A binder at this site had to cover aromatic and aliphatic side chains spread over helices and a neighboring loop, while also finding partners for the acidic and basic groups among them. The target was actin-related protein 2/3 complex subunit 3 from Panagrolaimus, and the binder was a 112-residue nanobody.

Target sequence: MIYDKKYHSSFNDTDYPSIAQMMSLPFKNFYDVKNTNKDIIDEALGFYQQAMDADTYLIHGDADRTLIYLFLFITECCKCCLYAKDALTAWERLRLLVDEKILPIPGDVGFPFNAYYGRPKNAREKYFLRSYLMQLEQECIERFFMIVYKNTDDPREDWLSFGKQTFLGHHFKLNA

Starting nanobody: EVQLVESGGGLVQAGGSLRLSCVASGITLSNSFLAWYRQPPGNERDWVATILFRSTRYADSVKGRFTVSRDNAKNTLYLQMNSLEPEDTATYYCWDMWDDIWGQGTLVTVSS

Computed backbone of the complex, before any changes:
């Protein structure tokens, strides 16, 4: 019972708004050393390795849906960096992932967990959700890179090996 | 042993310019995740700018006025500060984020 909360967002009990039953949580400026509170990106990176070992995931609230989205995204980051020759190549691939690829979001045909999410009510909600998730992804890749490539061209293999796996049997499908 | 040493601080009038330097020893800056921070008198450290490879980011308060760069041949990180304001008065630190090493700081004072 107590250990079940290890994989669940502390933000499930908050009042932040949701689109597609996915909570739009604030996130900190990674470089703000004064703010020591963990945000949803910190939670996702902190839980990631345990989440990838799980057989199932029970959704406890709308912030968990944001967390699951980030787990899918971090897996794509690992995949992008797998077999990169050096840290610069890996960083360039991460930049391409967030700048040029259009990843599926809840409601899109290629999103693997549509059955467990709502969908945007209209084009305005879809635009805000996509914009929010793009900002989340941009912030996430810097923290991800810091963890995986800290002070070396040799990445943490315990992280990048997840690029060969799927989260709960799913990957994002990348749209051309 | 990794060491970062800032220099280039001093007294400047509002509207003026300064260039700060951070010279590294014990590391090669070309692959480093580097940042400038500042600590105004009586306040906490605030983020100023970050450079990772060719990617740079700036705090909103300094965008368009400050430019971070590096010279790999000299193993040196720079902060070019233009259009200085009294609110820019602070001790400026460079930080190697990968090694978690701070310089000792260089004081910038901007007078009216």
């Amino acid at each position: 019972m107590i250990y079940d909360k290890k994989y669940h967002s502390s933000f499930n009990d908050t009042d932040y708004p949701s689109i597609a039953q996915m909570m739009s949580l604030p996130f900190k400026n990674f470089y703000d050393v004064k703010n020591t509170n963990k945000d949803i990106i910190d939670e996702a990176l902190g839980f990631y390795q345990q989440a990838m070992d799980a057989d199932t995931y029970l959704i406890h609230g709308d912030a968990d849906r944001t967390l699951i989205y980030l787990f899918l995204f971090i897996t794509e980051c690992c995949k992008c960096c797998l077999y990169a020759k050096d840290a610069l190549t890996a960083w360039e691939r991460l930049r391409l992932l967030v700048d040029e690829k259009i990843l599926p979001i809840p409601g899109d045909v290629g999103f693997p967990f549509n059955a467990y999410y709502g969908r945007p009510k209209n084009a305005r909600e879809k635009y805000f959700l996509r914009s929010y998730l793009m900002q989340l992804e941009q912030e996430c890749i810097e923290r991800f890179f810091m963890i995986v490539y800290k002070n070396t061209d040799d990445p943490r293999e315990d992280w990048l090996s997840f690029g060969k796996q799927t989260f709960l049997g799913h990957h994002f499908k990348l749209n051309a | 042993e990794v060491q970062l040493v800032e220099s280039g601080g001093g007294l400047v009038q509002a509207g003026g310019s300064l260039r700060l330097s951070c010279v590294a020893s014990g590391i090669t800056l070309s692959n480093s995740f580097l940042a400038w921070y500042r600590q105004p008198p009586g306040n906490e450290r605030d983020w100023v700018a970050t450079i990772l490879f060719r990617s740079t980011r700036y705090a909103d308060s300094v965008k368009g006025r400050f430019t971070v760069s590096r010279d790999n041949a000299k193993n040196t990180l720079y902060l070019q500060m233009n259009s200085l304001e009294p609110e820019d008065t602070a001790t400026y630190y460079c930080w190697d984020m990968w090694d978690d090493i701070w310089g000792q700081g260089t004081l910038v004072t901007v007078s009216s």

Residues are numbered sequentially along each chain, not by an antibody scheme. All structures and binding changes were computed rather than measured, and reflect how a structure prediction model judged each variant's interface.

In the starting model, the target's loop residue Tyr31 was surrounded by the binder's Phe33, Tyr37, Trp47, Thr50, Arg57 and Met97. The binder's CDR2 lay against the helical surface around target Trp91 and Phe145, and CDR3 reached target Met146 and Tyr149. Each variant below carried swaps in the binder and was compared with the running best, initially the starting nanobody.

The first variant changed asparagine 31 to tyrosine in CDR1, with methionine 97 to glutamate and aspartate 99 to threonine in CDR3, and predicted affinity fell sharply. Binder Met97 had rested against target Phe30 and Tyr31, whereas Asn31 had no consistent partner and Asp99 only grazed target Asn151. The variant could not be placed reliably. A carboxylate beside aromatic rings was a plausible cause, though no swap was isolated.

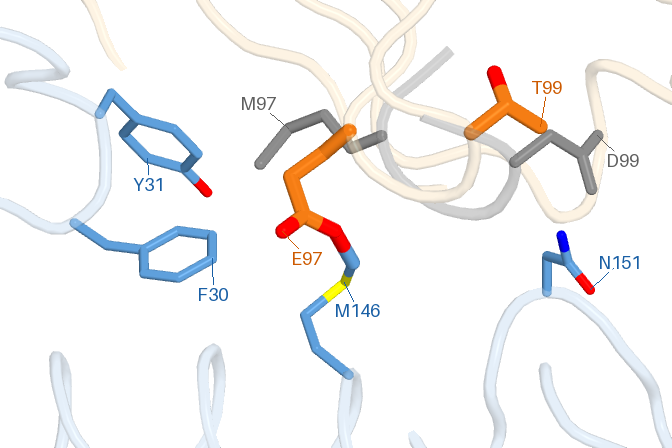
Methionine 97 to glutamate and aspartate 99 to threonine near target Phe30, Tyr31 and Asn151, with old side chains gray, new ones orange and target residues blue. The close-ups each come from a single predicted structure, whose polar contacts are dashed; the text follows the consensus of the predictions, so the two can differ.

Asparagine 31 to glutamine and phenylalanine 33 to leucine in CDR1, together with arginine 57 to histidine in CDR2, were strongly disfavored by the calculation. Binder Phe33 had touched target Tyr31 and Met146, and Arg57 had formed salt bridges with target Glu139 and Glu142. No dependable complex emerged. Histidine is shorter than arginine and mostly neutral, so it probably could not keep those bridges, and leucine offered less surface than the ring it replaced.

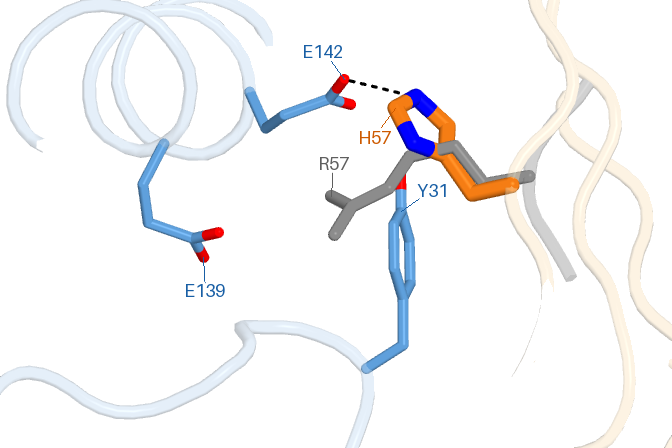
Arginine 57 to histidine, with target Tyr31, Glu139 and Glu142.

Swapping phenylalanine 53 to glutamine and serine 55 to arginine, both in CDR2, lowered predicted affinity greatly. Binder Phe53 had covered a hydrophobic patch of target Ala87, Leu88, Trp91 and Phe145, while Ser55 had hydrogen-bonded to that same tryptophan. The new arrangement was uncertain, but a polar amide seemed a poor cover for the patch, and arginine may have been too long for serine's place.

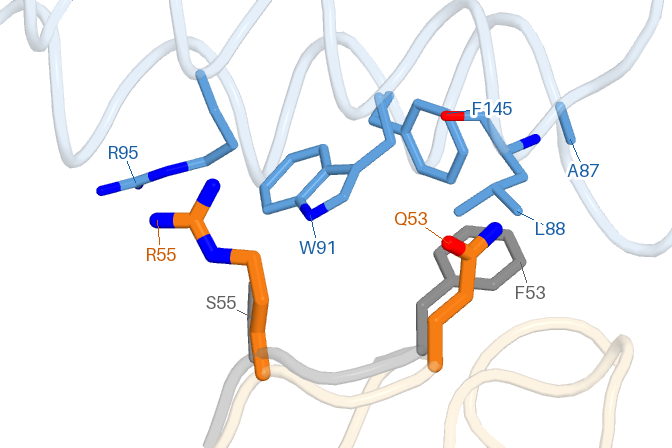
Phenylalanine 53 to glutamine and serine 55 to arginine, overlaid on the earlier pose beside target Leu88, Trp91, Arg95 and Phe145.

With serine 55 to valine and arginine 57 to alanine, predicted affinity again dropped far, and the model settled on no trustworthy placement. Valine lacks the hydroxyl that had bonded to target Trp91, and alanine cannot pair with target Glu139 or Glu142. Either loss could have explained the result.

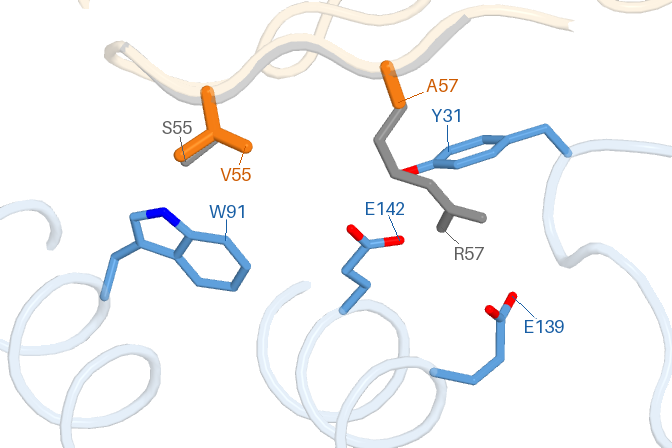
Serine 55 to valine and arginine 57 to alanine, overlaid on the earlier pose beside target Trp91, Glu139 and Glu142.

Serine 55 to valine was then paired with arginine 57 to glutamate, which the calculation also strongly disfavored. New contacts could not be read with confidence. In the original geometry, the glutamate would have faced the target's acidic pair, presumably turning attraction into repulsion, although the shared valine swap left the blame unresolved.

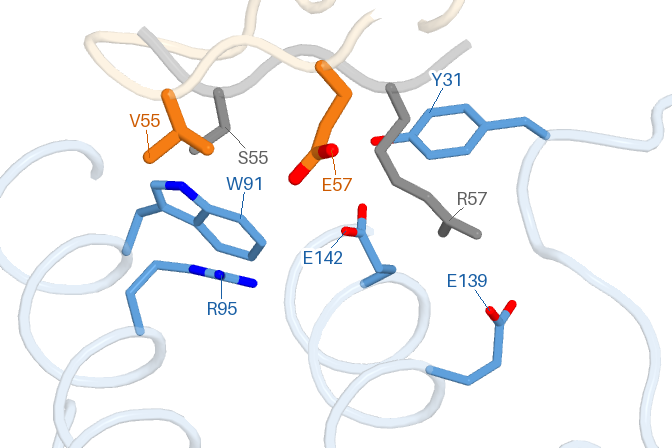
Serine 55 to valine and arginine 57 to glutamate, with target Trp91, Arg95, Glu139 and Glu142.

Changing serine 55 to tyrosine and, in CDR3, tryptophan 95 to glutamate brought a large fall in predicted affinity. Binder Trp95 had lain against target Val33, a nonpolar contact that glutamate would be unlikely to replace. Tyrosine kept a hydroxyl at position 55 but held it much farther out, perhaps crowding target Trp91. Without a reliable complex, both explanations remained inferences.

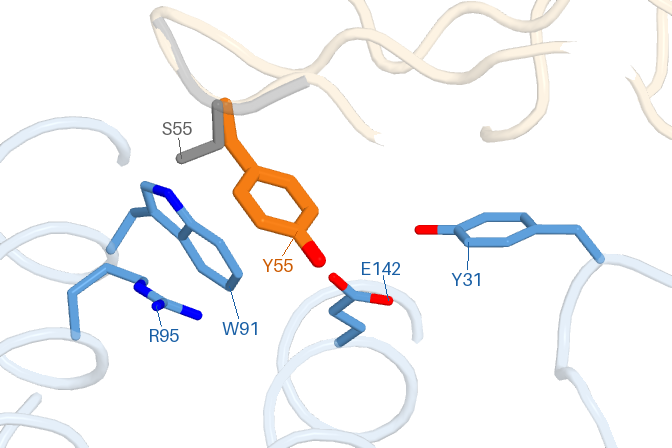
Serine 55 to tyrosine, overlaid on the earlier pose beside target Trp91, Arg95 and Glu142.

Phenylalanine 53 to leucine with serine 55 to valine was heavily disfavored by the calculation. Both new side chains were hydrophobic, yet the binder found no convincing position. This suggested that the surface around target Trp91 needed something more specific than nonpolar bulk: the broad ring at binder position 53, the hydrogen bond from position 55, or both.

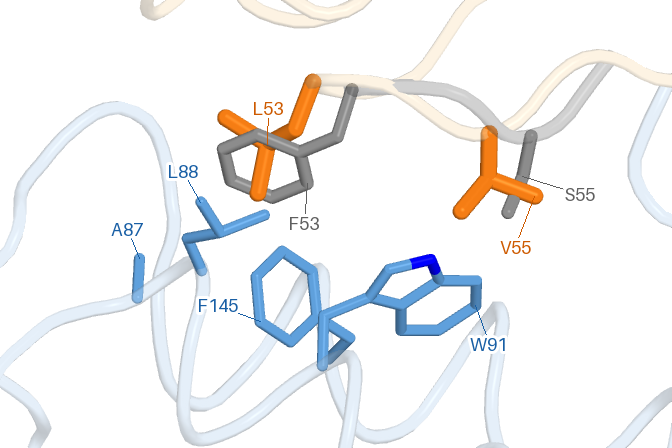
Phenylalanine 53 to leucine and serine 55 to valine, with target Ala87, Leu88, Trp91 and Phe145.

In CDR3, tryptophan 98 to phenylalanine and aspartate 99 to asparagine raised predicted affinity, and this variant became the running best. Binder Phe98 kept the tryptophan's contacts with target Phe145, Met146, Tyr149 and Lys150, giving up Asn151. Binder Asn99 had no lasting partner, while Asn31 gained a contact with target Thr152. The smaller ring may have seated more easily, or removing a negative charge may have helped.

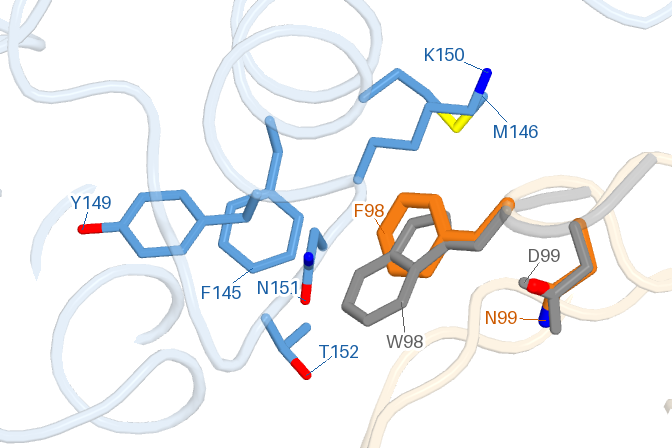
Tryptophan 98 to phenylalanine and aspartate 99 to asparagine, with target Phe145, Met146, Tyr149, Lys150, Asn151 and Thr152.

On that background, phenylalanine 53 to valine and tryptophan 95 to aspartate sent predicted affinity steeply down. The swaps removed one ring from the patch around target Trp91 and another from target Val33, and the binding geometry became uncertain. Valine was probably too short to span its patch, and aspartate too polar for its neighbor.

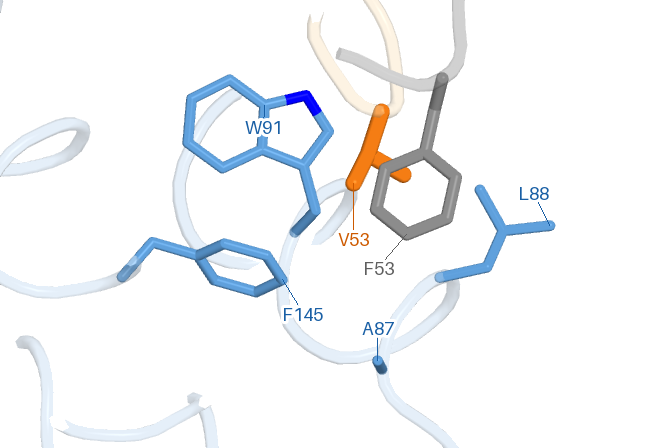
Phenylalanine 53 to valine, overlaid on the earlier pose beside target Ala87, Leu88, Trp91 and Phe145.

The variant with phenylalanine 53 to methionine and serine 55 to phenylalanine was strongly disfavored by the calculation. Binder Met53 touched target Leu88 and Glu92 but no longer Ala87, Trp91 or Phe145. Binder Phe55 lay against target Trp91, Glu92 and Arg95 without the former hydrogen bond, and binder Asn31 lost target Thr152. Packing against charged side chains apparently did not repay the loss of hydrophobic cover and a directed polar bond.

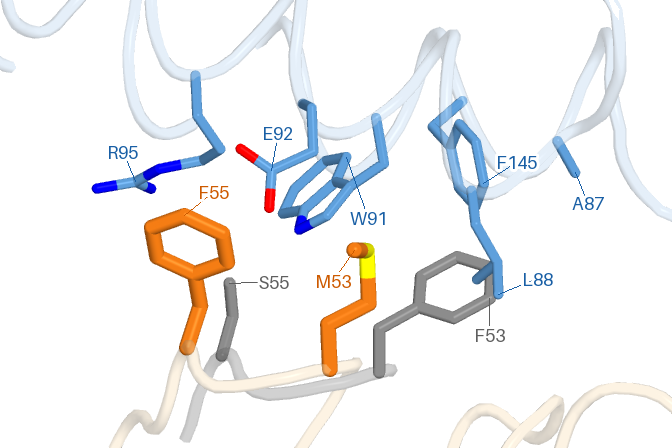
Phenylalanine 53 to methionine and serine 55 to phenylalanine, with target Leu88, Trp91, Glu92, Arg95 and Phe145.

Leucine 52 to isoleucine and phenylalanine 53 to tyrosine, adjacent in CDR2, were favored by the calculation and carried forward. Binder Tyr53 retained target Ala87, Leu88, Trp91 and Phe145, while Ile52 kept target Trp91 and exchanged Phe145 for Glu142. Elsewhere, binder Phe33 picked up target Phe30 and Phe145, and Trp47 picked up target Asn29. Binder Asn31 lost target Thr152, and Phe98 lost target Phe145. Keeping a ring at position 53 evidently preserved the packing, but its hydroxyl showed no hydrogen bond to the target, and the contacts did not clearly explain the gain.

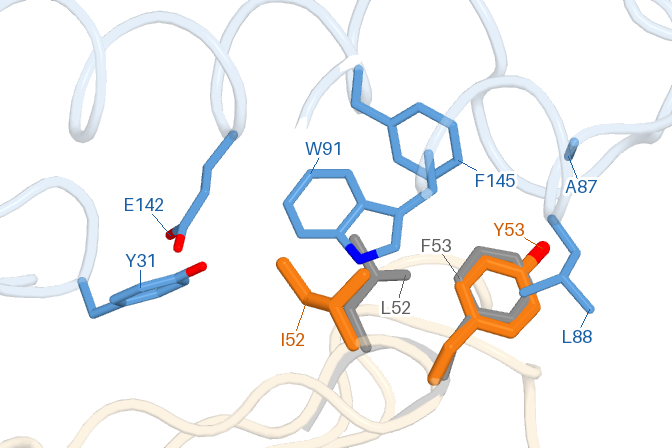
Leucine 52 to isoleucine and phenylalanine 53 to tyrosine, with target Ala87, Leu88, Trp91, Glu142 and Phe145.

After phenylalanine 33 to glutamine and tyrosine 53 to tryptophan, predicted affinity fell far below the running best. Binder Phe33 had been linking the target's loop, at Phe30 and Tyr31, with its helix, at Glu142, Phe145 and Met146. No reliable placement remained. Glutamine may have filled that junction poorly, and tryptophan may have been too large at position 53.

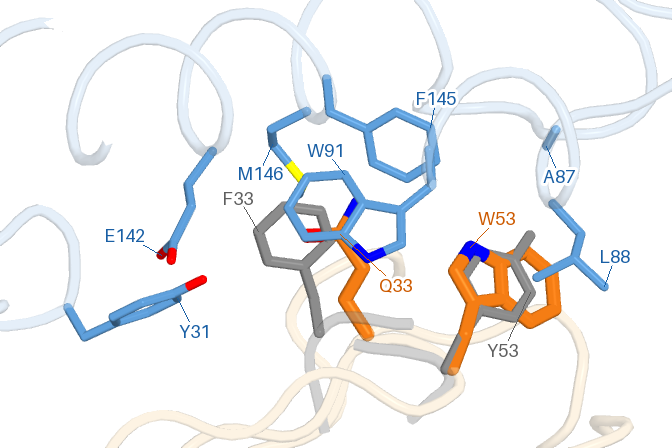
Phenylalanine 33 to glutamine and tyrosine 53 to tryptophan, with target Tyr31, Leu88, Trp91, Phe145 and Met146.

Phenylalanine 33 to tryptophan, with threonine 50 to serine and isoleucine 52 to leucine in CDR2, increased predicted affinity and gave a new running best. Binder Trp33 kept the phenylalanine's partners and added a hydrogen bond to target Tyr31. Binder Ser50 also bonded to that tyrosine, which threonine had merely touched. The restored Leu52 returned to target Phe145, binder Met97 gained target Phe30, and Phe98 gained target Phe145 and Thr152. Giving an enclosed tyrosine polar partners while preserving its aromatic surroundings was a likely benefit, although no single swap could be credited.

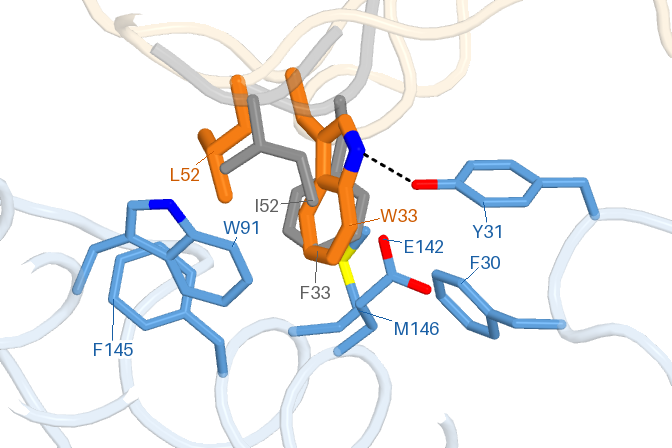
Phenylalanine 33 to tryptophan and isoleucine 52 to leucine, with target Phe30, Tyr31, Trp91, Phe145 and Met146.

Serine 50 to isoleucine with phenylalanine 98 to tryptophan cut predicted affinity severely and left the complex ill defined. Isoleucine could not supply serine's hydrogen bond to target Tyr31 and may have crowded it. Tryptophan at binder position 98 had fitted near target Tyr149 in the starting design, so position 50 seemed the likelier source of the lost placement, though both could have contributed.

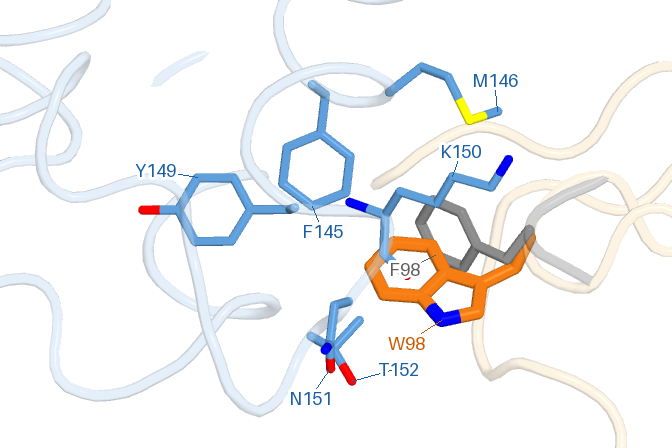
Phenylalanine 98 to tryptophan, overlaid on the earlier pose beside target Phe145, Met146, Tyr149 and Lys150.

Serine 50 to alanine, leucine 52 to phenylalanine and arginine 57 to serine were together strongly disfavored by the calculation. The variant, which had no dependable pose, lacked both the hydroxyl that had bonded to target Tyr31 and the charge that had paired with target Glu139 and Glu142. Those losses probably mattered, and the larger ring may also have fitted badly against target Trp91 and Phe145.

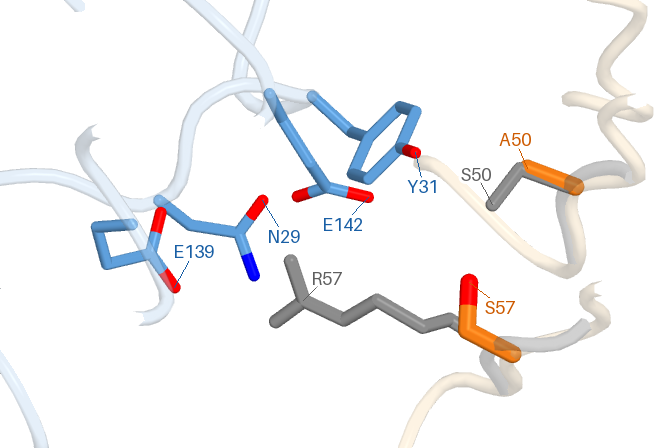
Serine 50 to alanine and arginine 57 to serine, overlaid on the earlier pose beside target Asn29, Tyr31, Glu139 and Glu142.

Swapping tryptophan 33 to phenylalanine and phenylalanine 98 to tryptophan restored two starting residues, and predicted affinity fell sharply. Binder Phe33 lost the hydrogen bond to target Tyr31 and the contact with target Phe145. Binder Trp98 touched target Asn151 in place of Thr152, and Met97 lost target Met146. The result supported having the larger ring at position 33 and the smaller at 98, without separating their effects.

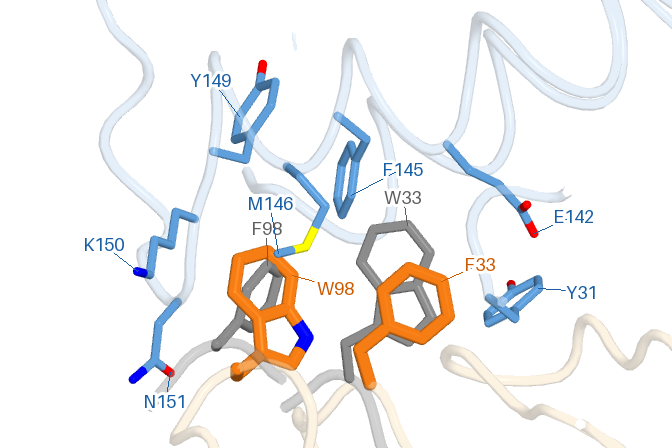
Tryptophan 33 to phenylalanine and phenylalanine 98 to tryptophan, with target Tyr31, Phe145, Met146, Tyr149 and Asn151.

The best design overall was therefore the variant that introduced Trp33 and Ser50. Its net swaps were phenylalanine 33 to tryptophan, threonine 50 to serine, phenylalanine 53 to tyrosine, tryptophan 98 to phenylalanine and aspartate 99 to asparagine. Its interface was modelled with confidence, and its predicted affinity stood far above that of the start.

Final nanobody: EVQLVESGGGLVQAGGSLRLSCVASGITLSNSWLAWYRQPPGNERDWVASILYRSTRYADSVKGRFTVSRDNAKNTLYLQMNSLEPEDTATYYCWDMFNDIWGQGTLVTVSS

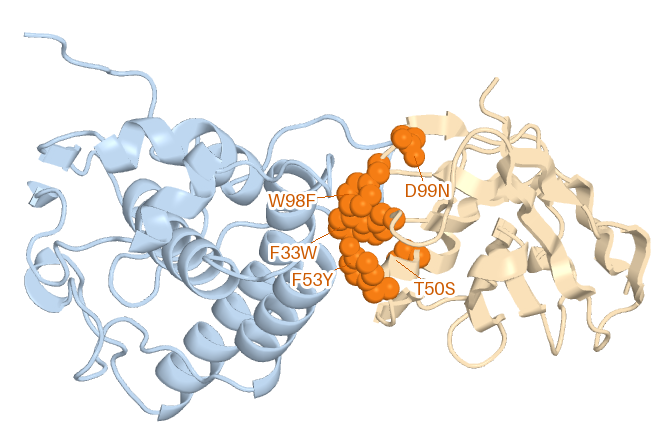
The whole final complex, with the target pale blue, the binder pale orange and side chains that differ from the start as orange spheres.

The predictions favored a binder that enclosed target Tyr31 with both packing and hydrogen bonds, using tryptophan at position 33, a small hydroxyl at 50 and nonpolar methionine at 97. Around target Trp91, they favored leucine at 52, a tyrosine or phenylalanine ring at 53 and serine at 55. Binder Arg57 matched the target's acidic pair, Trp95 covered target Val33, and Phe98, accompanied by neutral Asn99, suited the surface around target Tyr149. The binder's framework also contributed, with Tyr37 and Trp47 against target Tyr31 and Asp46 paired with target Lys34, but these positions were never varied.

The calculation disfavored variants that removed the ring at binder position 33 or 53, enlarged Ser55, replaced Ser50 with a nonpolar residue, gave up Arg57, or put an acid at 95 or 97. Because every variant combined swaps, those preferences were better supported as a pattern than as individual rules: aromatic cover of the right size, with small hydrogen-bonding groups beside it and a positive charge facing the target's glutamates.